The target is an acyl carrier protein from an unclassified Streptomyces.

Target sequence: MNSENALEAITQVIRQLSEEQDQPIDHDTRLNEDLGLDSLSQIEVITSVEKLLSLTVPDDQVAKIRTVGDIVTVVLALSR

Starting nanobody, numbered sequentially along the chain: EVQLVESGGGLVQAGGSLRLSCVASGIISDGNYMAWYRQPPGNERDWVATIWGTITVYADSVKGRFTVSRDNAKNTLYLQMNSLEPEDTATYYCWDIDNNIWGQGTLVTVSS

A model of the two together, with the target as the first chain:
């Protein structure tokens, strides 16, 4: 899994869970401030990514996620 | 209880193709996460691919060669395997992630 493929998968999850998200998404995109995702929606995104990629994100790492790039970083670290 | 039954495994030469099927005894829907795993001889099960809605994701080792799809009318999940290599030799399992149900597996042997 490389960074571009991870970003693509995460972006598709966000668009699937929030049909109105048409804006460009990159590593700096903030889940709450830019995408309007509340705490529950952010957990749904992370849970969907876990299921799609066969990963388990530790709870202490979930708490640190603020941007799409934070999810990419965690995914790359867990998929190695 | 829902059951999953894989088929389509067999012996194939390197460079060849196979299509695996996973038939569910119950209804599978776009809302369900479905996956393919494989277990090479003497090794642990490895993730191959996952499908959810229109989203498909693949392990790096199979990306570009394998395609997962489903036919909801037939309650069937497919794995199209192209450009097979000896390293693809394994028992292939489908998994209904949300219900935690595994199929029995189908053996794929790729000879050089």
């Amino acid at each position: 899994m490389n960074s571009e493929n991870a970003l693509e998968a995460i972006t598709q999850v966000i668009r699937q869970l929030s049909e109105e998200q048409d804006q460009p998404i990159d590593h700096d995109t903030r889940l709450n401030e830019d995408l309007g995702l509340d705490s529950l929606s952010q957990i749904e995104v992370i849970t969907s990514v876990e299921k799609l990629l066969s990963l388990t994100v530790p709870d202490d790492q979930v708490a640190k996620i603020r941007t799409v790039g934070d999810i990419v970083t965690v995914v790359l670290a867990l998929s190695r | 209880e829902v059951q999953l039954v894989e088929s389509g495994g067999g012996l194939v030469q390197a460079g060849g193709s196979l299509r695996l099927s996973c038939v569910a005894s119950g209804i599978i829907s776009d809302g369900n996460y479905m996956a393919w795993y494989r277990q090479p001889p003497g090794n642990e099960r490895d993730w191959v691919a996952t499908i959810w809605g229109t989203i498909t994701v693949y392990a790096d080792s199979v990306k570009g060669r394998f395609t997962v799809s489903r036919d909801n009318a037939k309650n069937t999940l497919y794995l199209q395997m192209n450009s097979l290599e000896p390293e693809d030799t394994a028992t292939y399992y489908c998994w209904d992630i949300d219900n935690n149900i595994w199929g029995q597996g189908t053996l794929v042997t790729v000879s050089s």

All structures and effects here are computed, not measured, with each effect coming from a comparison of predicted interfaces.

## Position 98

What happens when the binder's Asp98, in CDR3, is mutated to Leu?

Prediction: The mutation is severely damaging, and the starting design remains the parent, the best design so far. Asp98 forms a salt bridge with the target's Lys51, whereas the variant has no reliable binding pose. A greasy, uncharged side chain is probably a poor neighbour for the lysine's charged tip.

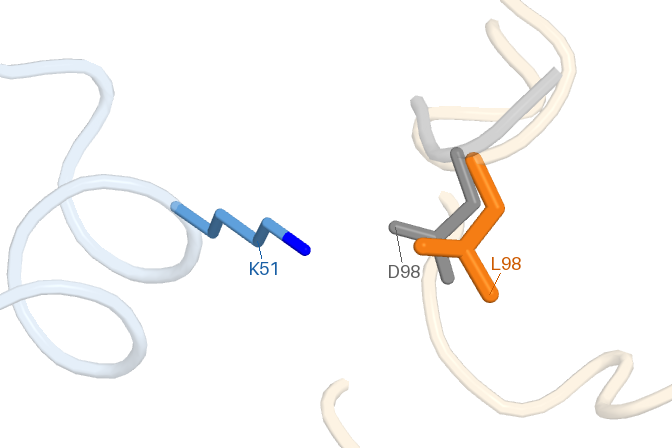
Asp98 to Leu, overlaid on the parent's pose near Lys51, with the old side chain gray, the new one orange and the target blue. These views use one predicted model apiece and draw its polar contacts as dashes; the text goes by what most predictions agree on, which may be fewer bonds.

## Positions 33 and 98

How does Tyr33 to His, in CDR1, fare alongside Asp98 to Asn?

Prediction: The pair is highly damaging. Tyr33 hydrogen-bonds to the target's Ser48 and rests against Ser48, Lys51 and Leu52. With a smaller ring here and no charge at 98, the model cannot place the binder with confidence, and either change could be responsible.

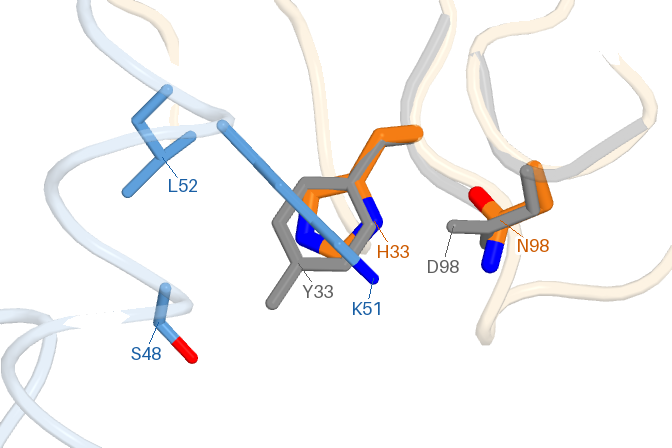
Tyr33 to His and Asp98 to Asn, overlaid on the parent's pose, with target Ser48, Lys51 and Leu52.

## Position 33

What does Tyr33 to Leu do?

Prediction: Heavy damage is expected, with no dependable pose. Leucine is hydrophobic, but its branched shape probably cannot replace a flat ring across the target's Ser48, Lys51 and Leu52.

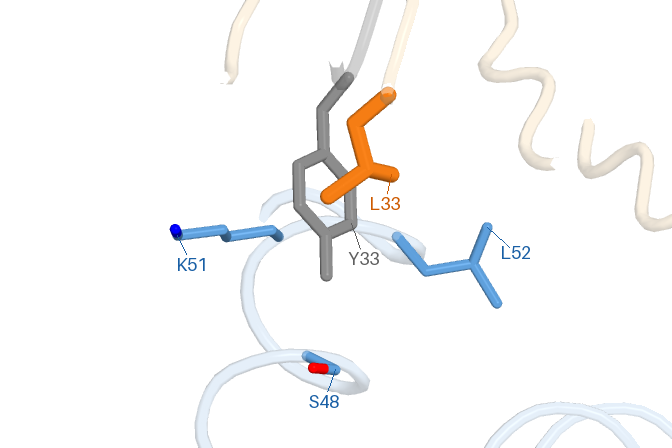
Tyr33 to Leu beside target Ser48, Lys51 and Leu52.

## Position 55

What follows from Ile55 to Asn in CDR2?

Prediction: This is also very damaging. Ile55 lies against Gln12, Val13, Gln16 and Leu52 on the target's helices, and the variant's pose is uncertain. A polar amide likely suits the valine and leucine poorly.

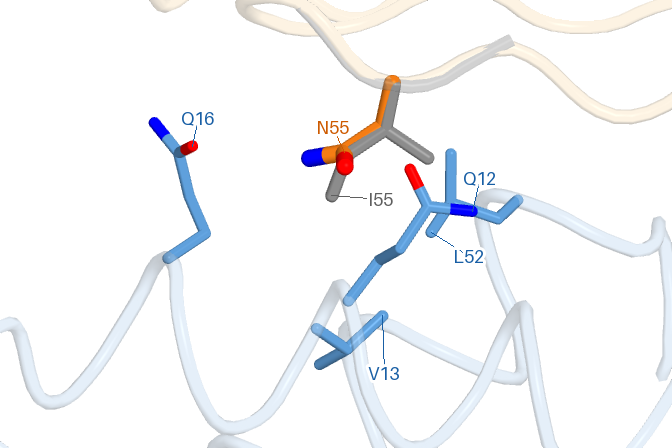
Ile55 to Asn, overlaid on the parent's pose, with target Gln12, Val13, Gln16 and Leu52.

## Position 100

What is the effect of Asn100 to Gln in CDR3?

Prediction: The mutation is advantageous, and this variant becomes the parent. Neither side chain touches the target consistently, so the contacts do not explain the gain.

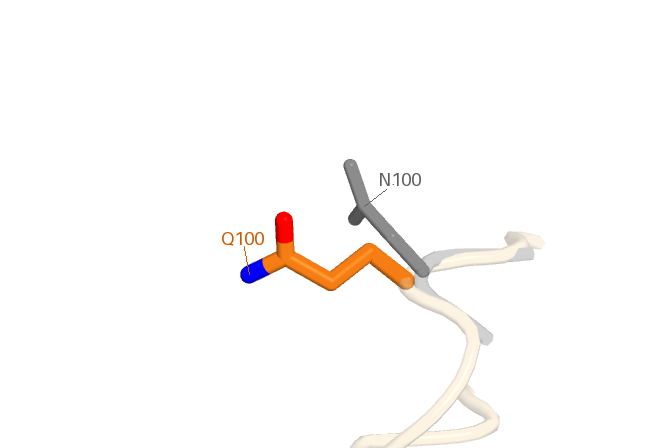
Asn100 to Gln, with no target residue near enough to draw.

## Position 97

How does the binder respond to Ile97 to Pro in CDR3?

Prediction: The change is strongly damaging. The parent's Ile97 leans on the target's Lys51, but with proline no trustworthy pose emerges. Proline has less reach and restricts the backbone, which may distort the loop.

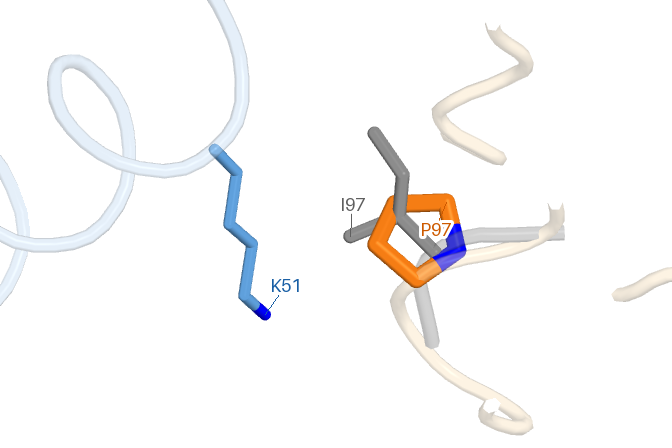
Ile97 to Pro beside target Lys51.

## Position 33

What about Tyr33 to Arg?

Prediction: Arginine is severely damaging and leaves the pose unresolved. It replaces the ring that covers the target's Ser48, Lys51 and Leu52 with a flexible, positive side chain that Lys51 may repel.

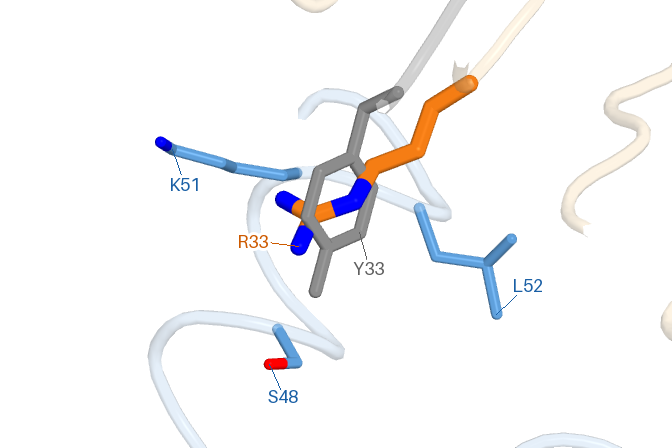
Tyr33 to Arg beside target Ser48, Lys51 and Leu52.

## Position 33

And Tyr33 to Phe?

Prediction: This mutation is highly advantageous and is carried into the new parent. Phe33 gives up the hydrogen bond to the target's Ser48 but still covers Ser48, Lys51 and Leu52. Nearby, the binder's Trp52 loses contact with target Leu52, and its Ile55 with Val13. The ring appears to be what matters, and it may settle better without a hydroxyl to accommodate, though the contacts alone do not explain so large a gain.

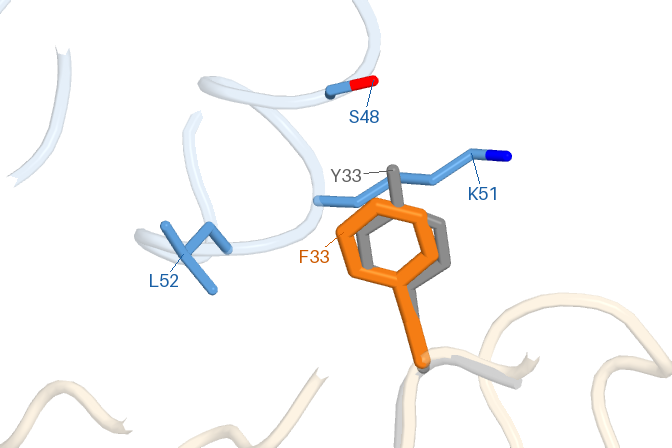
Tyr33 to Phe beside target Ser48, Lys51 and Leu52.

## Positions 33 and 55

What comes of pairing Phe33 to Leu with Ile55 to Lys?

Prediction: Together they are very damaging, and no reliable pose is found. The ring over the target's Ser48, Lys51 and Leu52 is gone, and a charge replaces the isoleucine that touches Gln12, Gln16 and Leu52. This variant cannot separate the two effects.

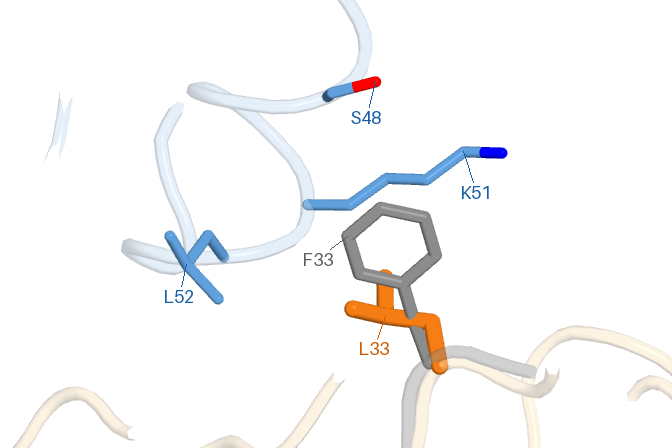
Phe33 to Leu, overlaid on the parent's pose, with target Ser48, Lys51 and Leu52.

## Position 33

How does Phe33 to Leu do alone?

Prediction: It is severely damaging by itself. The model again cannot settle on a pose, which supports the idea that the target's Ser48, Lys51 and Leu52 favor an aromatic face. The previous result therefore says little about Lys55.

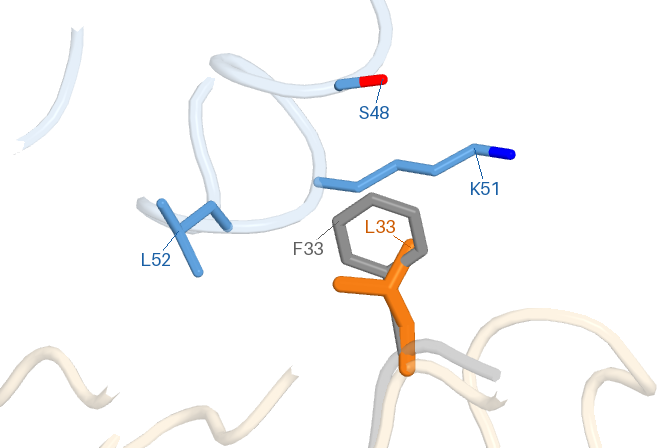
Phe33 to Leu beside target Ser48, Lys51 and Leu52.

## Positions 33 and 50

What if Phe33 to Leu comes with Thr50 to Leu in CDR2?

Prediction: The damage is again large, with no credible pose. Thr50 touches the target's Leu52 and hydrogen-bonds to its backbone, a bond that a leucine side chain cannot make. Since Leu33 is so harmful alone, the cost at 50 is unknown.

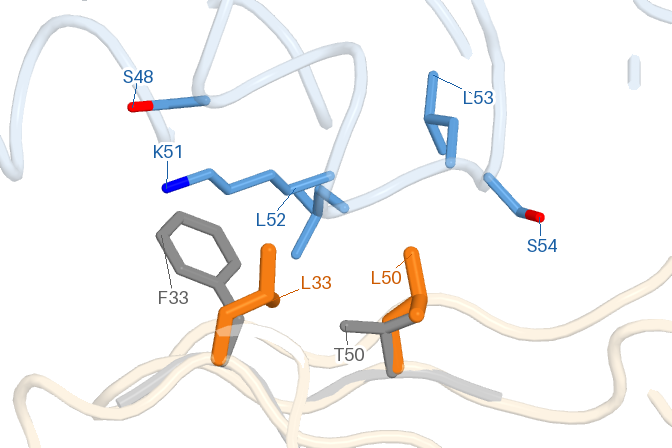
Phe33 to Leu and Thr50 to Leu, overlaid on the parent's pose, with target Ser48 and Lys51 through Ser54.

## Positions 33 and 55

How do Phe33 to Tyr and Ile55 to Val combine?

Prediction: The combination is damaging, so the parent stands. Tyr33 regains the hydrogen bond to the target's Ser48 but no longer packs against it, while Val55 keeps the isoleucine's contacts and adds Val13. The binder's Thr54 gains hydrogen bonds to Gln16, and its Trp52 shifts from Val13 to Leu52. Meanwhile, binder Trp47 and Ile97 lose touch with target Ser54 and Lys51, respectively. Given the earlier preference for Phe33, tyrosine may explain the setback, but valine is not tested alone.

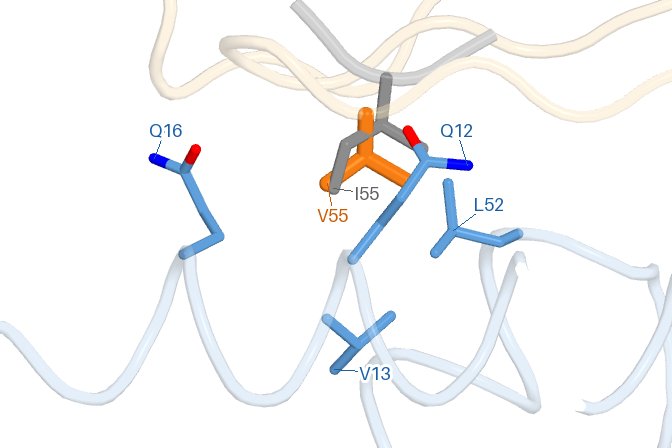
Ile55 to Val beside target Gln12, Val13, Gln16 and Leu52.

## Position 98

What does Asp98 to Pro bring?

Prediction: Proline is damaging. The salt bridge to the target's Lys51 disappears and Pro98 makes no lasting contact in return, which plausibly accounts for the decline.

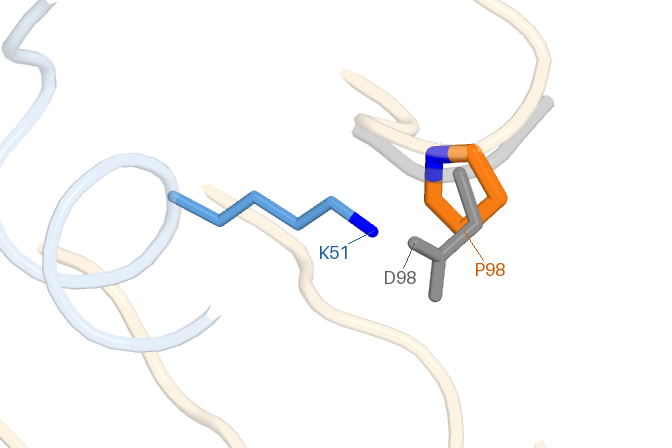
Asp98 to Pro beside target Lys51.

## Positions 53 and 97

What happens with Gly53 to Phe in CDR2 plus Ile97 to Trp in CDR3?

Prediction: The pair is advantageous, and both mutations pass to the new parent. Where glycine makes no stable contact, Phe53 rests on the target's Gln16. Trp97 keeps the packing against Lys51 and adds a hydrogen bond to its backbone. These gains seem to outweigh the loss of Ile55's contact with Gln16 and of Asp98's salt bridge, though neither mutation can be credited individually.

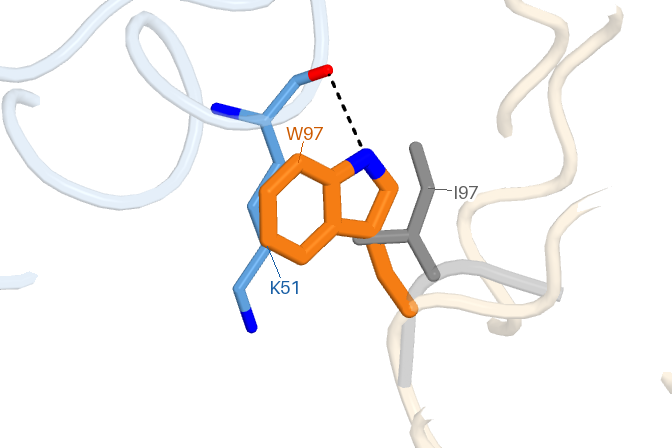
Ile97 to Trp beside target Lys51.

## Positions 33 and 50

How does this parent take Phe33 to Tyr with Thr50 to Val?

Prediction: The variant is heavily damaged, and its pose is uncertain. Valine resembles threonine in shape but lacks the hydroxyl to bond with the backbone of the target's Leu52. That may matter, but so may the hydroxyl added to the ring over Ser48, Lys51 and Leu52.

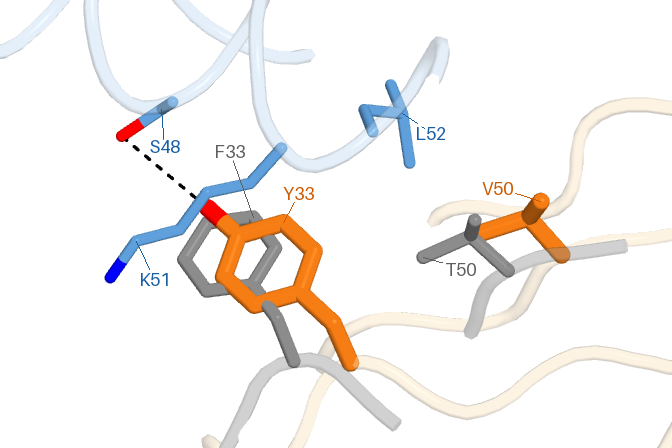
Phe33 to Tyr and Thr50 to Val, with target Ser48, Lys51 and Leu52.

## Positions 33 and 50

And Phe33 to Tyr with Thr50 to Asp?

Prediction: This pairing is also strongly damaging, with no convincing pose. Aspartate would put a charge against the target's Leu52 and normally cannot donate a hydrogen bond as threonine does. The simultaneous change at 33 again clouds the cause.

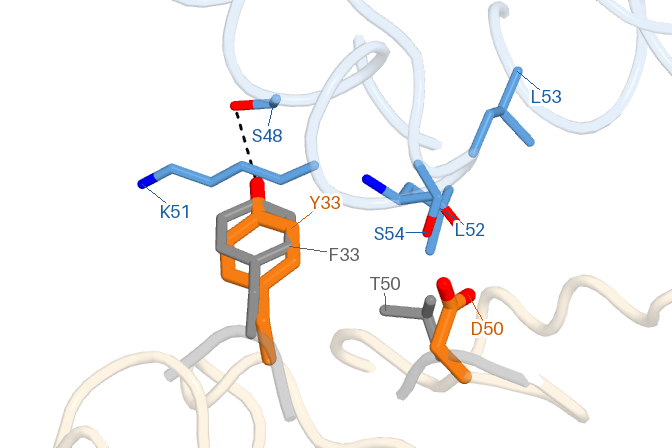
Phe33 to Tyr and Thr50 to Asp, with target Ser48 and Lys51 through Ser54.

## Position 57

What is the result of Val57 to Tyr in CDR2?

Prediction: The mutation is damaging and is not kept. Tyr57 retains valine's contacts with the target's Leu52 and Leu53 and also reaches Met1 and Ala9. Those additions do not explain the decline, though the ring may simply be too bulky here.

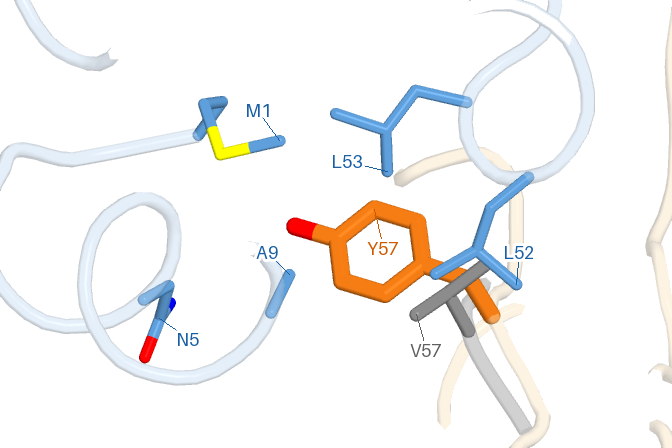
Val57 to Tyr beside target Met1, Asn5, Ala9, Leu52 and Leu53.

## What the target favors

The best design carries Tyr33 to Phe, Gly53 to Phe, Ile97 to Trp and Asn100 to Gln. It is predicted to be far better than the start, with a confidently modelled interface.

Final sequence: EVQLVESGGGLVQAGGSLRLSCVASGIISDGNFMAWYRQPPGNERDWVATIWFTITVYADSVKGRFTVSRDNAKNTLYLQMNSLEPEDTATYYCWDWDNQIWGQGTLVTVSS

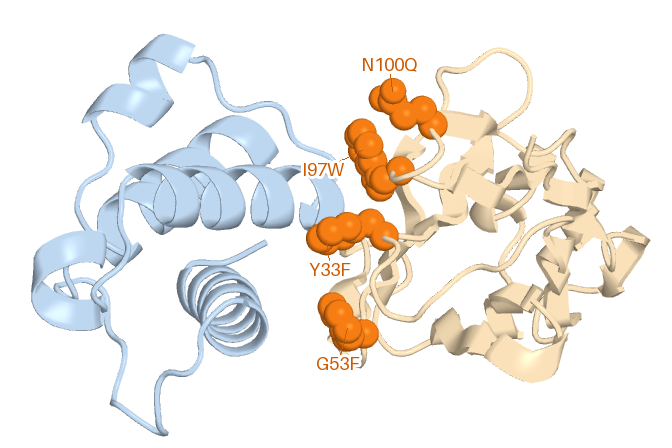
The final complex, with the target pale blue, the binder pale orange and the mutated side chains as orange spheres.

The predictions favor covering the target's Ser48, Lys51 and Leu52 with an aromatic ring at binder position 33, preferably Phe. Around target Leu52 they favor compact side chains: hydrophobic Ile55 and Val57, and Thr50 with its bond to the target backbone, although Thr50 is never changed alone. Phe53 on target Gln16 and Trp97 on target Lys51 are favored as a pair, and Gln100 helps for reasons that remain unclear.

Unchanged binder residues complete the modelled interface. Trp52 lies on Val13, Gln16 and Leu17, while in the framework Trp47 covers Leu53 and Ser54, Tyr37 bonds to Ser54, and Asp60 bonds to the backbone of Met1.

The predictions argue against Leu or Arg at 33, Asn at 55, Tyr at 57, Pro at 97, and Leu or Pro at 98, even though Asp98's salt bridge is absent from the final model. On this target, extra contacts or hydrogen bonds do not by themselves mean better predicted binding.